# Reading a nanobody interface against a DUF4258 protein

The target is a DUF4258 domain-containing protein from Planctomycetota, and the sequence used here may be just one domain of it.

Target sequence: MQLFQKLKTLVFEERYVIGQHASERLEERGMMEWQAVVGLANGVLLKERLDAQPNPIIEVSQILEDGTRVKAVWSYLGNSGFAKLVTVHYFDEE

Starting nanobody (VHH): QVQLQESGGGLVQAGGSLRLSCAASGNITRNNLMGWYRQAPGKEREFVASITRSGGTNYADSVKGRFTISRDNAKNTVYLQMNSLKPEDTAVYYCAVQLFDSSSPLYDDYYWGQGTQVTVSS

Computed backbone of the complex, before any changes:
Amino acid sequence: MQLFQKLKTLVFEERYVIGQHASERLEERGMMEWQAVVGLANGVLLKERLDAQPNPIIEVSQILEDGTRVKAVWSYLGNSGFAKLVTVHYFDEE
Amino acid sequence: QVQLQESGGGLVQAGGSLRLSCAASGNITRNNLMGWYRQAPGKEREFVASITRSGGTNYADSVKGRFTISRDNAKNTVYLQMNSLKPEDTAVYYCAVQLFDSSSPLYDDYYWGQGTQVTVSS
């Protein structure tokens, strides 16, 4: 099963956690956690790293309500069965 | 450091119920995952159930519908209500707490309790 689809399903089912680093990155720009979470559904997959350690990850381009582009890093916590938002990066590109 | 104290294990007949508890103390960050794992003799430790601070849950297929995980955030305590117990549920049950972003955003710390024995007789 494709990792991107798995993580979208988990997030839709509210089986996700927000990492501490990701929470801090969102807070720095005044973004709410729910904005990053709901943005995954319509996100664009940039990269899948199935052999990443300690857990497989995806990188997803997401657009927030105000048009801000972010690259979100999500991981699959295989031992517990949850998606984790690892971090977000803000694109300052035009 | 995080310390975990488990209780509630014991001997029960098939079809019976037990309730496990685990209190976590120490430096516990707000975003964490609490859960239960078990290890039967001769087998690897396996996942049973986990729960987020907000109440999102996951269960192993073998326990869905019979076991219920819950938590009390004020007490940093996680519970496992085990109903309709089967001999196959016999194992040492371990409480676990996962704290996110230990050495980097990709890595998490795991803390384990000492385990509590659950024995289900036929």

Residues are numbered sequentially along each chain, without an antibody numbering scheme. Every structure and outcome here is a computer prediction, and none is a measurement of binding.

The site on the target includes a strand carrying Val17 and Ile18, a helix beginning at Gln20, and a stretch from Leu77 through the Ser80 loop to Phe82, Lys84 and Val86. The nanobody meets it with framework residues and all three of its binding loops, CDR1, CDR2 and CDR3. Each trial makes one substitution in the working design, the best so far, and is judged against it.

## Tyr107→Met

What happens when the aromatic Tyr107 in CDR3 becomes a flexible methionine? Predicted binding is essentially unchanged, and the tyrosine stays. Both side chains rest against target Pro54, which suggests that this contact needs neither a ring nor a hydroxyl.

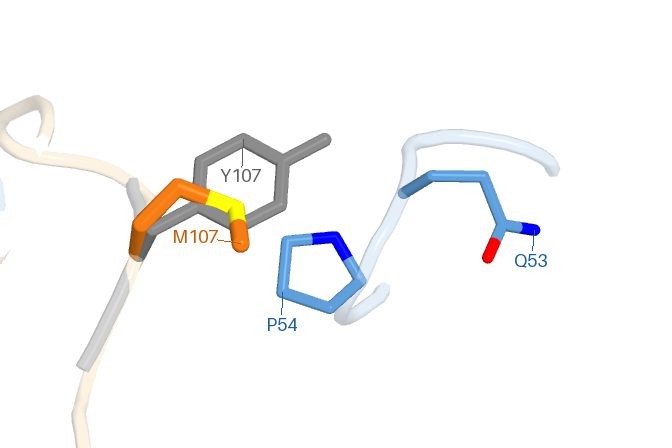
Tyr107→Met near target Gln53 and Pro54, with the old side chain in gray, the new one in orange and target residues in blue. Only one of the repeated predictions is pictured each time, with dashes for its possible hydrogen bonds; only those that persist from model to model count as bonds in the text.

## Asn58→Thr

How does threonine fare in place of Asn58 in CDR2? The modelled interface deteriorates sharply, so asparagine is retained. Asn58 hydrogen-bonds to target Arg15 and the backbone of Ser80, while lying against Arg15 and Phe82. The threonine variant cannot be positioned with confidence, leaving its contacts unknown. A shorter, branched side chain plausibly fails to bridge the same partners.

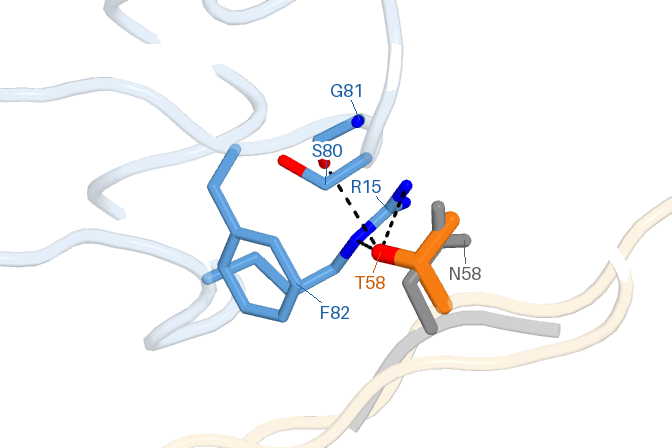
Asn58→Thr with target Arg15, Ser80 and Phe82.

## Leu106→Ile

Does it matter if Leu106 in CDR3 becomes its isomer, isoleucine? The modelled interaction gets weaker, and leucine remains. Leu106 makes a hydrophobic contact with target Val86, whereas the isoleucine variant has no reliable placement. Branching next to the backbone may suit this loop poorly, though there are no dependable contacts to confirm that.

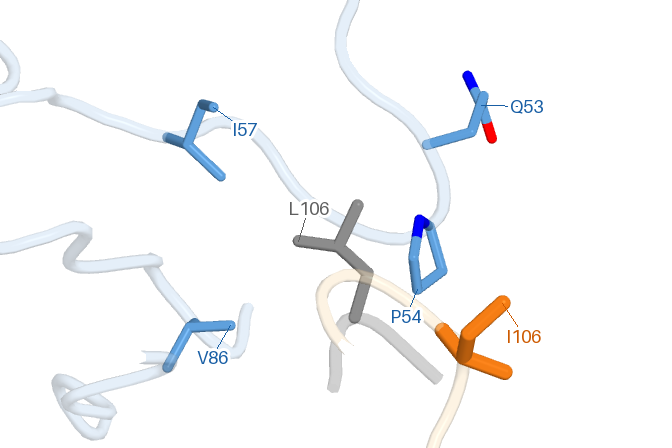
Leu106→Ile with target Pro54, Ile57 and Val86.

## Asp101→Gln

What follows from replacing the charged Asp101 in CDR3 with neutral glutamine? Predicted binding is improved, and Gln101 enters the working design. The aspartate lies along target Gly19 and Gln20, hydrogen-bonds to the backbone of Gln20 and His21, and forms a salt bridge with Lys84. Glutamine only grazes Gln20 and His21.

The gains appear in its neighbors: binder Phe100 reaches target Leu77, and binder Ser102 meets target Gln20 and hydrogen-bonds to Glu24. Releasing the aspartate's bonds may let the loop settle better as a whole.

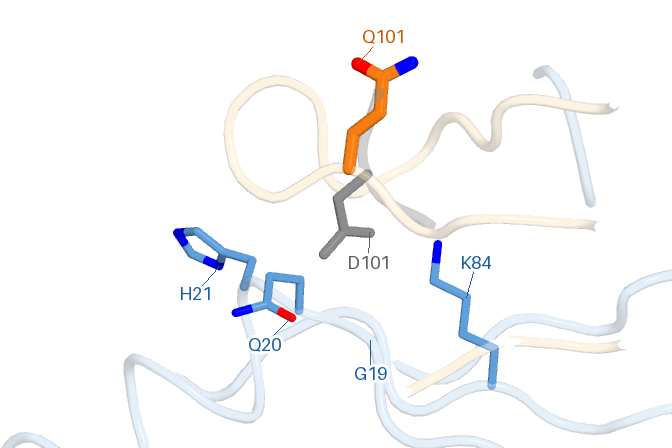
Asp101→Gln with target Gly19, Gln20, His21 and Lys84.

## Tyr107→Pro

How does CDR3 respond to proline in place of Tyr107? Predicted binding is greatly reduced, and the substitution is dropped. Proline still touches target Pro54, but binder Pro105 loses its contact with target His21 and its backbone hydrogen bond to Lys84. Binder Thr52 also leaves target Val17. Since methionine is tolerated here, the likely trouble is proline's constrained backbone reshaping the loop.

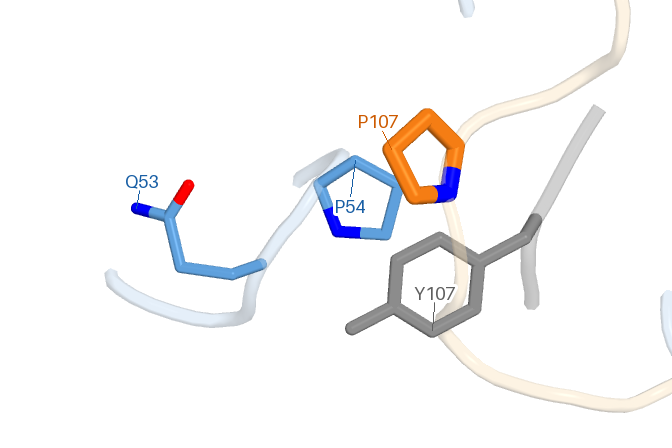
Tyr107→Pro with target Gln53 and Pro54.

## Asn31→Ser

What does shortening Asn31 in CDR1 to serine do? The modelled interaction is about as strong as before, so asparagine stays. Either residue hydrogen-bonds to the backbone of target Ile18. Hydrogen bonds also appear from binder Gln98 to target Ser80, from binder Asp108 to target Asn55, and between the backbones of binder Phe100 and target Gln20, yet they bring no net benefit.

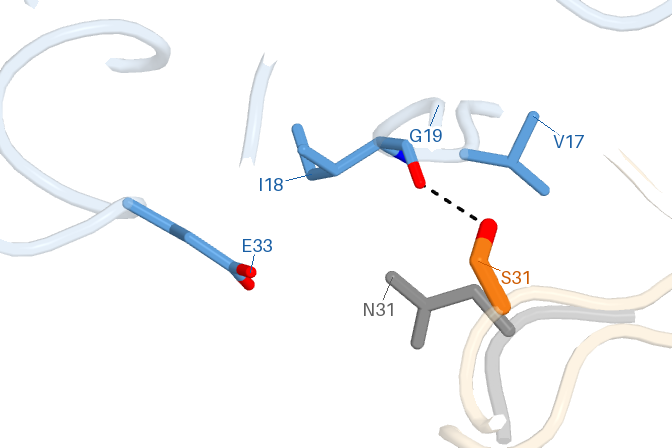
Asn31→Ser with target Val17, Ile18 and Gly19.

## Ser102→Leu

What if the small, polar Ser102 in CDR3 becomes leucine? Predicted binding holds steady, and serine is kept. Serine touches target Gln20 and hydrogen-bonds to Glu24. Leucine gives up that bond but spreads across Gln20, His21 and Glu24, so broader contact with the helix appears to offset the lost polar interaction.

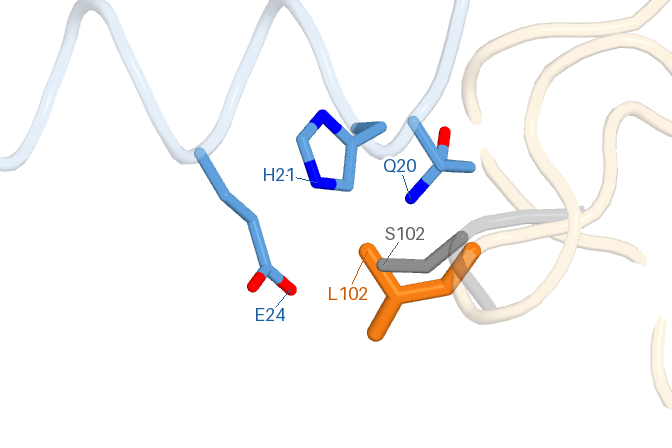
Ser102→Leu with target Gln20, His21 and Glu24.

## Ser50→Asn

How does asparagine compare with Ser50 in CDR2? The modelled interface is no better and no worse, and the working design keeps serine. Asparagine preserves the hydrogen bond to the backbone of target Ser80 and adds contact with Phe82. Binder Leu33 gains target Val17 and binder Gln98 bonds to target Ser80, but binder Phe47 comes away from that serine. These shifts seem to balance.

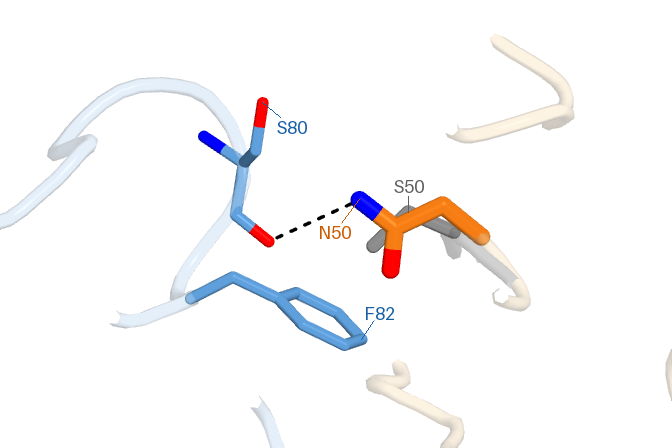
Ser50→Asn with target Ser80 and Phe82.

## Leu106→Phe

What comes of putting phenylalanine in place of Leu106 in CDR3? Predicted binding stays level, and leucine remains. The ring keeps the contact with target Val86 and extends to Ile57 and Val73, while binder Asp108 gains a hydrogen bond to target Asn55. There is evidently room for a larger group, so isoleucine's poorer showing probably reflects shape more than size.

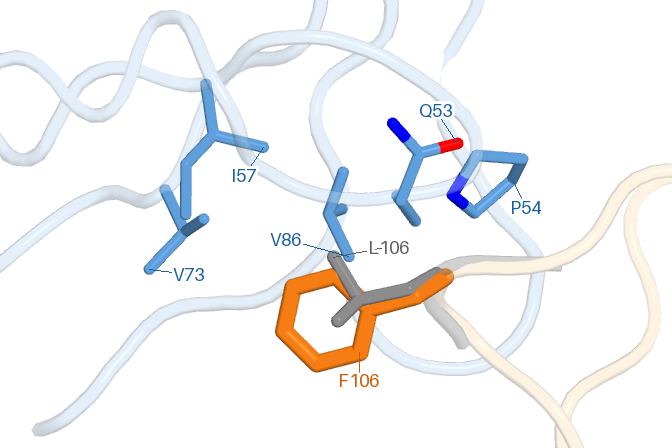
Leu106→Phe with target Ile57, Val73 and Val86.

## Tyr107→Asp

What is the effect of a negative charge in place of Tyr107 in CDR3? The substitution is computed to be neutral and is not carried forward. Aspartate loses the contact with target Pro54, while its backbone hydrogen-bonds to Lys84. Binder Phe100 gains a backbone bond with target Gln20, and binder Asp108 bonds to target Asn55. With tyrosine, methionine and aspartate comparable, this position seems to depend more on its backbone than on its side chain.

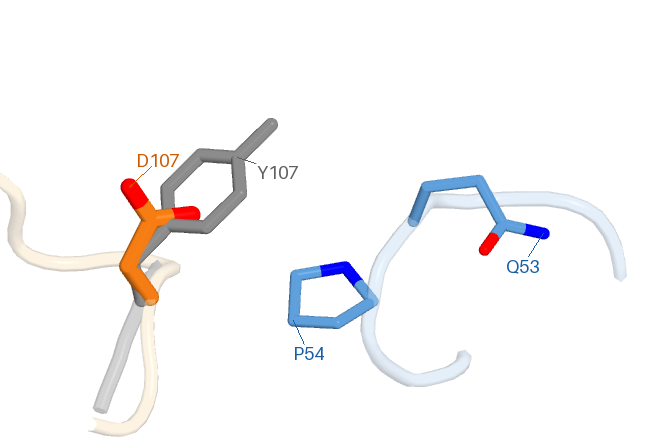
Tyr107→Asp with target Gln53 and Pro54.

## Phe100→Tyr

What does adding a hydroxyl to Phe100 in CDR3 change? The substitution is computed to be strongly unfavorable, so phenylalanine stays. Both rings sit against target Val17, Leu77 and Lys84, and tyrosine also touches Gly19. The contacts alone do not explain the drop. One possibility is that the hydroxyl enters a snug, largely nonpolar spot without finding a hydrogen-bond partner.

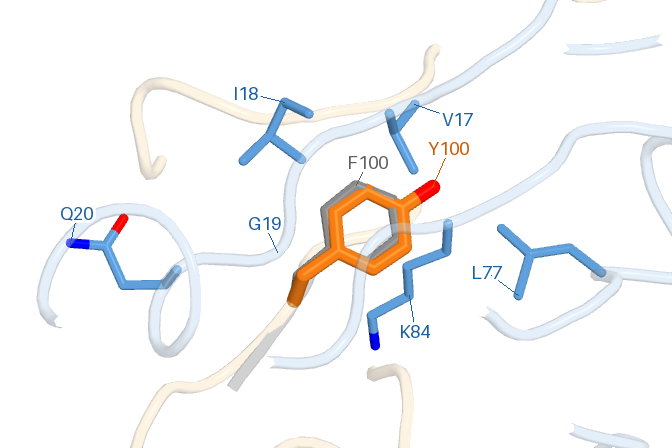
Phe100→Tyr with target Val17, Gly19, Leu77 and Lys84.

## Pro105→Gln

How does the design fare with glutamine in place of Pro105 in CDR3? The modelled interface deteriorates, and proline is retained. Glutamine keeps the contact with target His21 and the backbone bond to Lys84, adding a hydrogen bond to His21 and contact with Thr87. Binder Phe100 also gains a backbone bond with target Gln20.

However, binder Ser102 loses target Gln20 and Glu24, and binder Thr52 loses target Val17. Proline's rigidity may hold the loop in a shape that serves its neighbors.

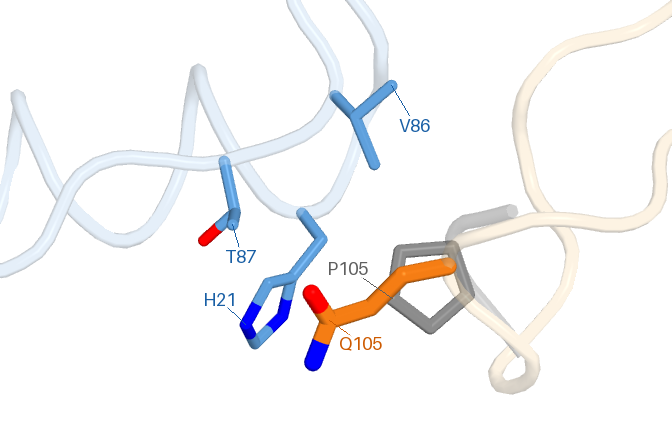
Pro105→Gln with target His21, Val86 and Thr87.

## Thr52→Ser

What happens when Thr52 in CDR2 loses a methyl group to become serine? The modelled interaction gets stronger, and Ser52 joins the working design. Threonine touches target Val17 and Phe82, while serine keeps only Phe82. Binder Leu33 now meets target Val17 instead, suggesting that the smaller residue lets a more hydrophobic neighbor cover the valine.

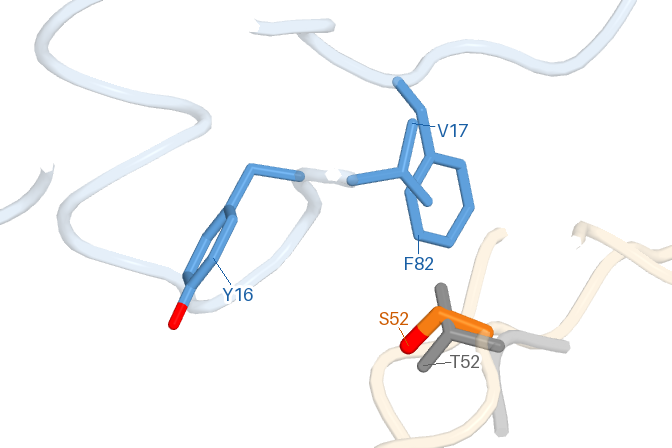
Thr52→Ser with target Tyr16, Val17 and Phe82.

## Phe100→Leu

How does an aliphatic leucine compare with Phe100 in CDR3? Predicted binding is about the same, and phenylalanine remains. Leucine keeps target Val17 and Lys84, loses Leu77, and forms a backbone-to-backbone hydrogen bond with Gln20. Binder Asn31 gains bonds to target Ser23 and the backbone of Gly19. Set beside the tyrosine result, this suggests that nonpolar character matters more here than aromaticity.

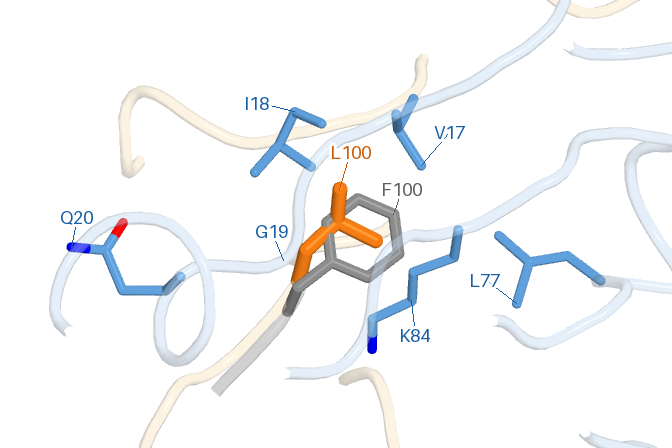
Phe100→Leu with target Val17, Gln20, Leu77 and Lys84.

## Asn58→Glu

What results from giving CDR2 a glutamate in place of Asn58? Predicted binding is reduced, so asparagine stays. Glutamate forms a salt bridge with target Arg15 and touches Phe82, but lacks asparagine's hydrogen bond to the backbone of Ser80. Its carboxylate cannot donate such a bond. Together with the threonine result, this points to a need for an amide that can link Arg15 with the Ser80 loop.

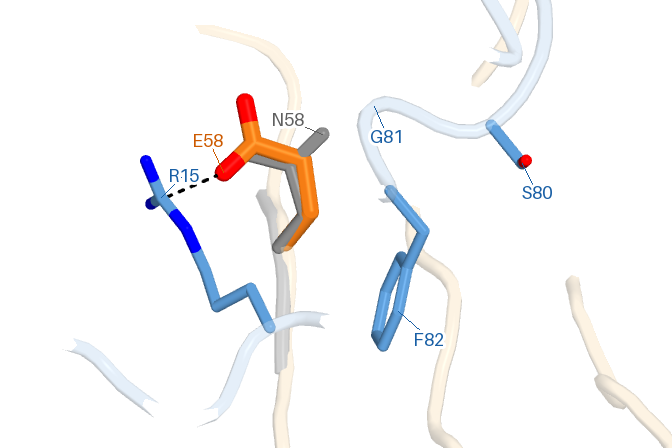
Asn58→Glu with target Arg15, Ser80 and Phe82.

## Gln98→Asp

What if Gln98 in CDR3 becomes the shorter, charged aspartate? The modelled interaction weakens, and glutamine is kept. Gln98 only brushes target Leu77 and Ser80, and aspartate makes no persistent contact with the target. Meanwhile binder Ser102 loses its hydrogen bond to target Glu24, and binder Asp108 loses its salt bridge with target Lys84. A residue with little direct contact may still help to organize the loop.

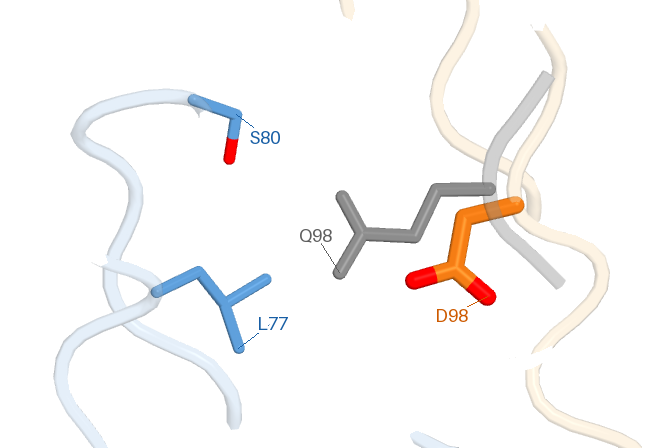
Gln98→Asp with target Leu77 and Ser80.

## Asn31→Phe

How does a large, nonpolar phenylalanine fare in place of Asn31 in CDR1? The modelled interface improves, and Phe31 is adopted. The hydrogen bond to the backbone of target Ile18 goes, and the ring lies over Gly19, Gln20 and Ser23. Binder Arg30 gains a hydrogen bond to target Ser23 and a salt bridge with Glu33, while the backbone of binder Ser102 bonds to target Gln20.

Glycine has no side chain, so it plausibly offers a flat resting place for a ring. Serine at position 31 keeps the old bond and changes little, which fits a benefit from covering this surface and engaging Arg30.

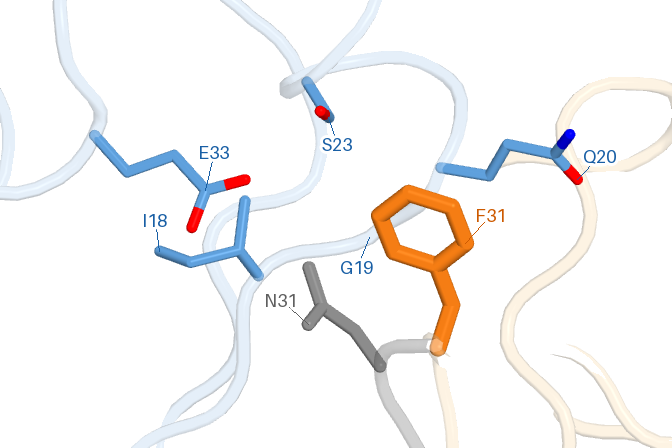
Asn31→Phe with target Ile18, Gly19, Gln20, Ser23 and Glu33.

## The resulting design

The best design overall carries Asp101→Gln, Thr52→Ser and Asn31→Phe. Its predicted binding is greatly improved over the starting nanobody, and its interface is modelled with confidence.

Final sequence: QVQLQESGGGLVQAGGSLRLSCAASGNITRFNLMGWYRQAPGKEREFVASISRSGGTNYADSVKGRFTISRDNAKNTVYLQMNSLKPEDTAVYYCAVQLFQSSSPLYDDYYWGQGTQVTVSS

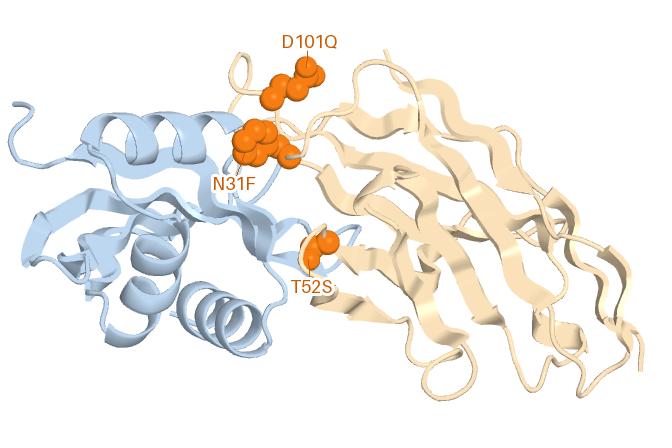
The whole final complex, with the target in pale blue, the binder in pale orange and the side chains that differ from the start as orange spheres.

## What this target wants from a binder

The predictions favor nonpolar side chains at three binder positions. Position 100 takes phenylalanine or leucine against target Val17 and Lys84, position 106 takes leucine or phenylalanine against target Val86, and position 31 does best with phenylalanine over the start of the target's Gln20 helix.

Around the target's Ser80 loop and Phe82, they favor compact polar binder residues: Asn58 linking target Arg15 to the Ser80 backbone, serine or asparagine at 50, and serine at 52. Binder Tyr37, Phe47 and Leu33 also contact this region, and binder Arg30 and Asp108 pair with target Glu33 and Lys84, though none of these is varied directly.

In CDR3, the predictions favor keeping Pro105 and Gln98, apparently for the loop's shape, and prefer glutamine to aspartate at 101. Positions 102 and 107 accept quite different side chains. The choices to avoid are above all tyrosine at 100, proline at 107 and threonine at 58, followed by glutamate at 58, isoleucine at 106, glutamine at 105 and aspartate at 98. A new hydrogen bond or salt bridge is no guarantee of better predicted binding here, so each substitution is best judged together with what its neighbors gain or lose.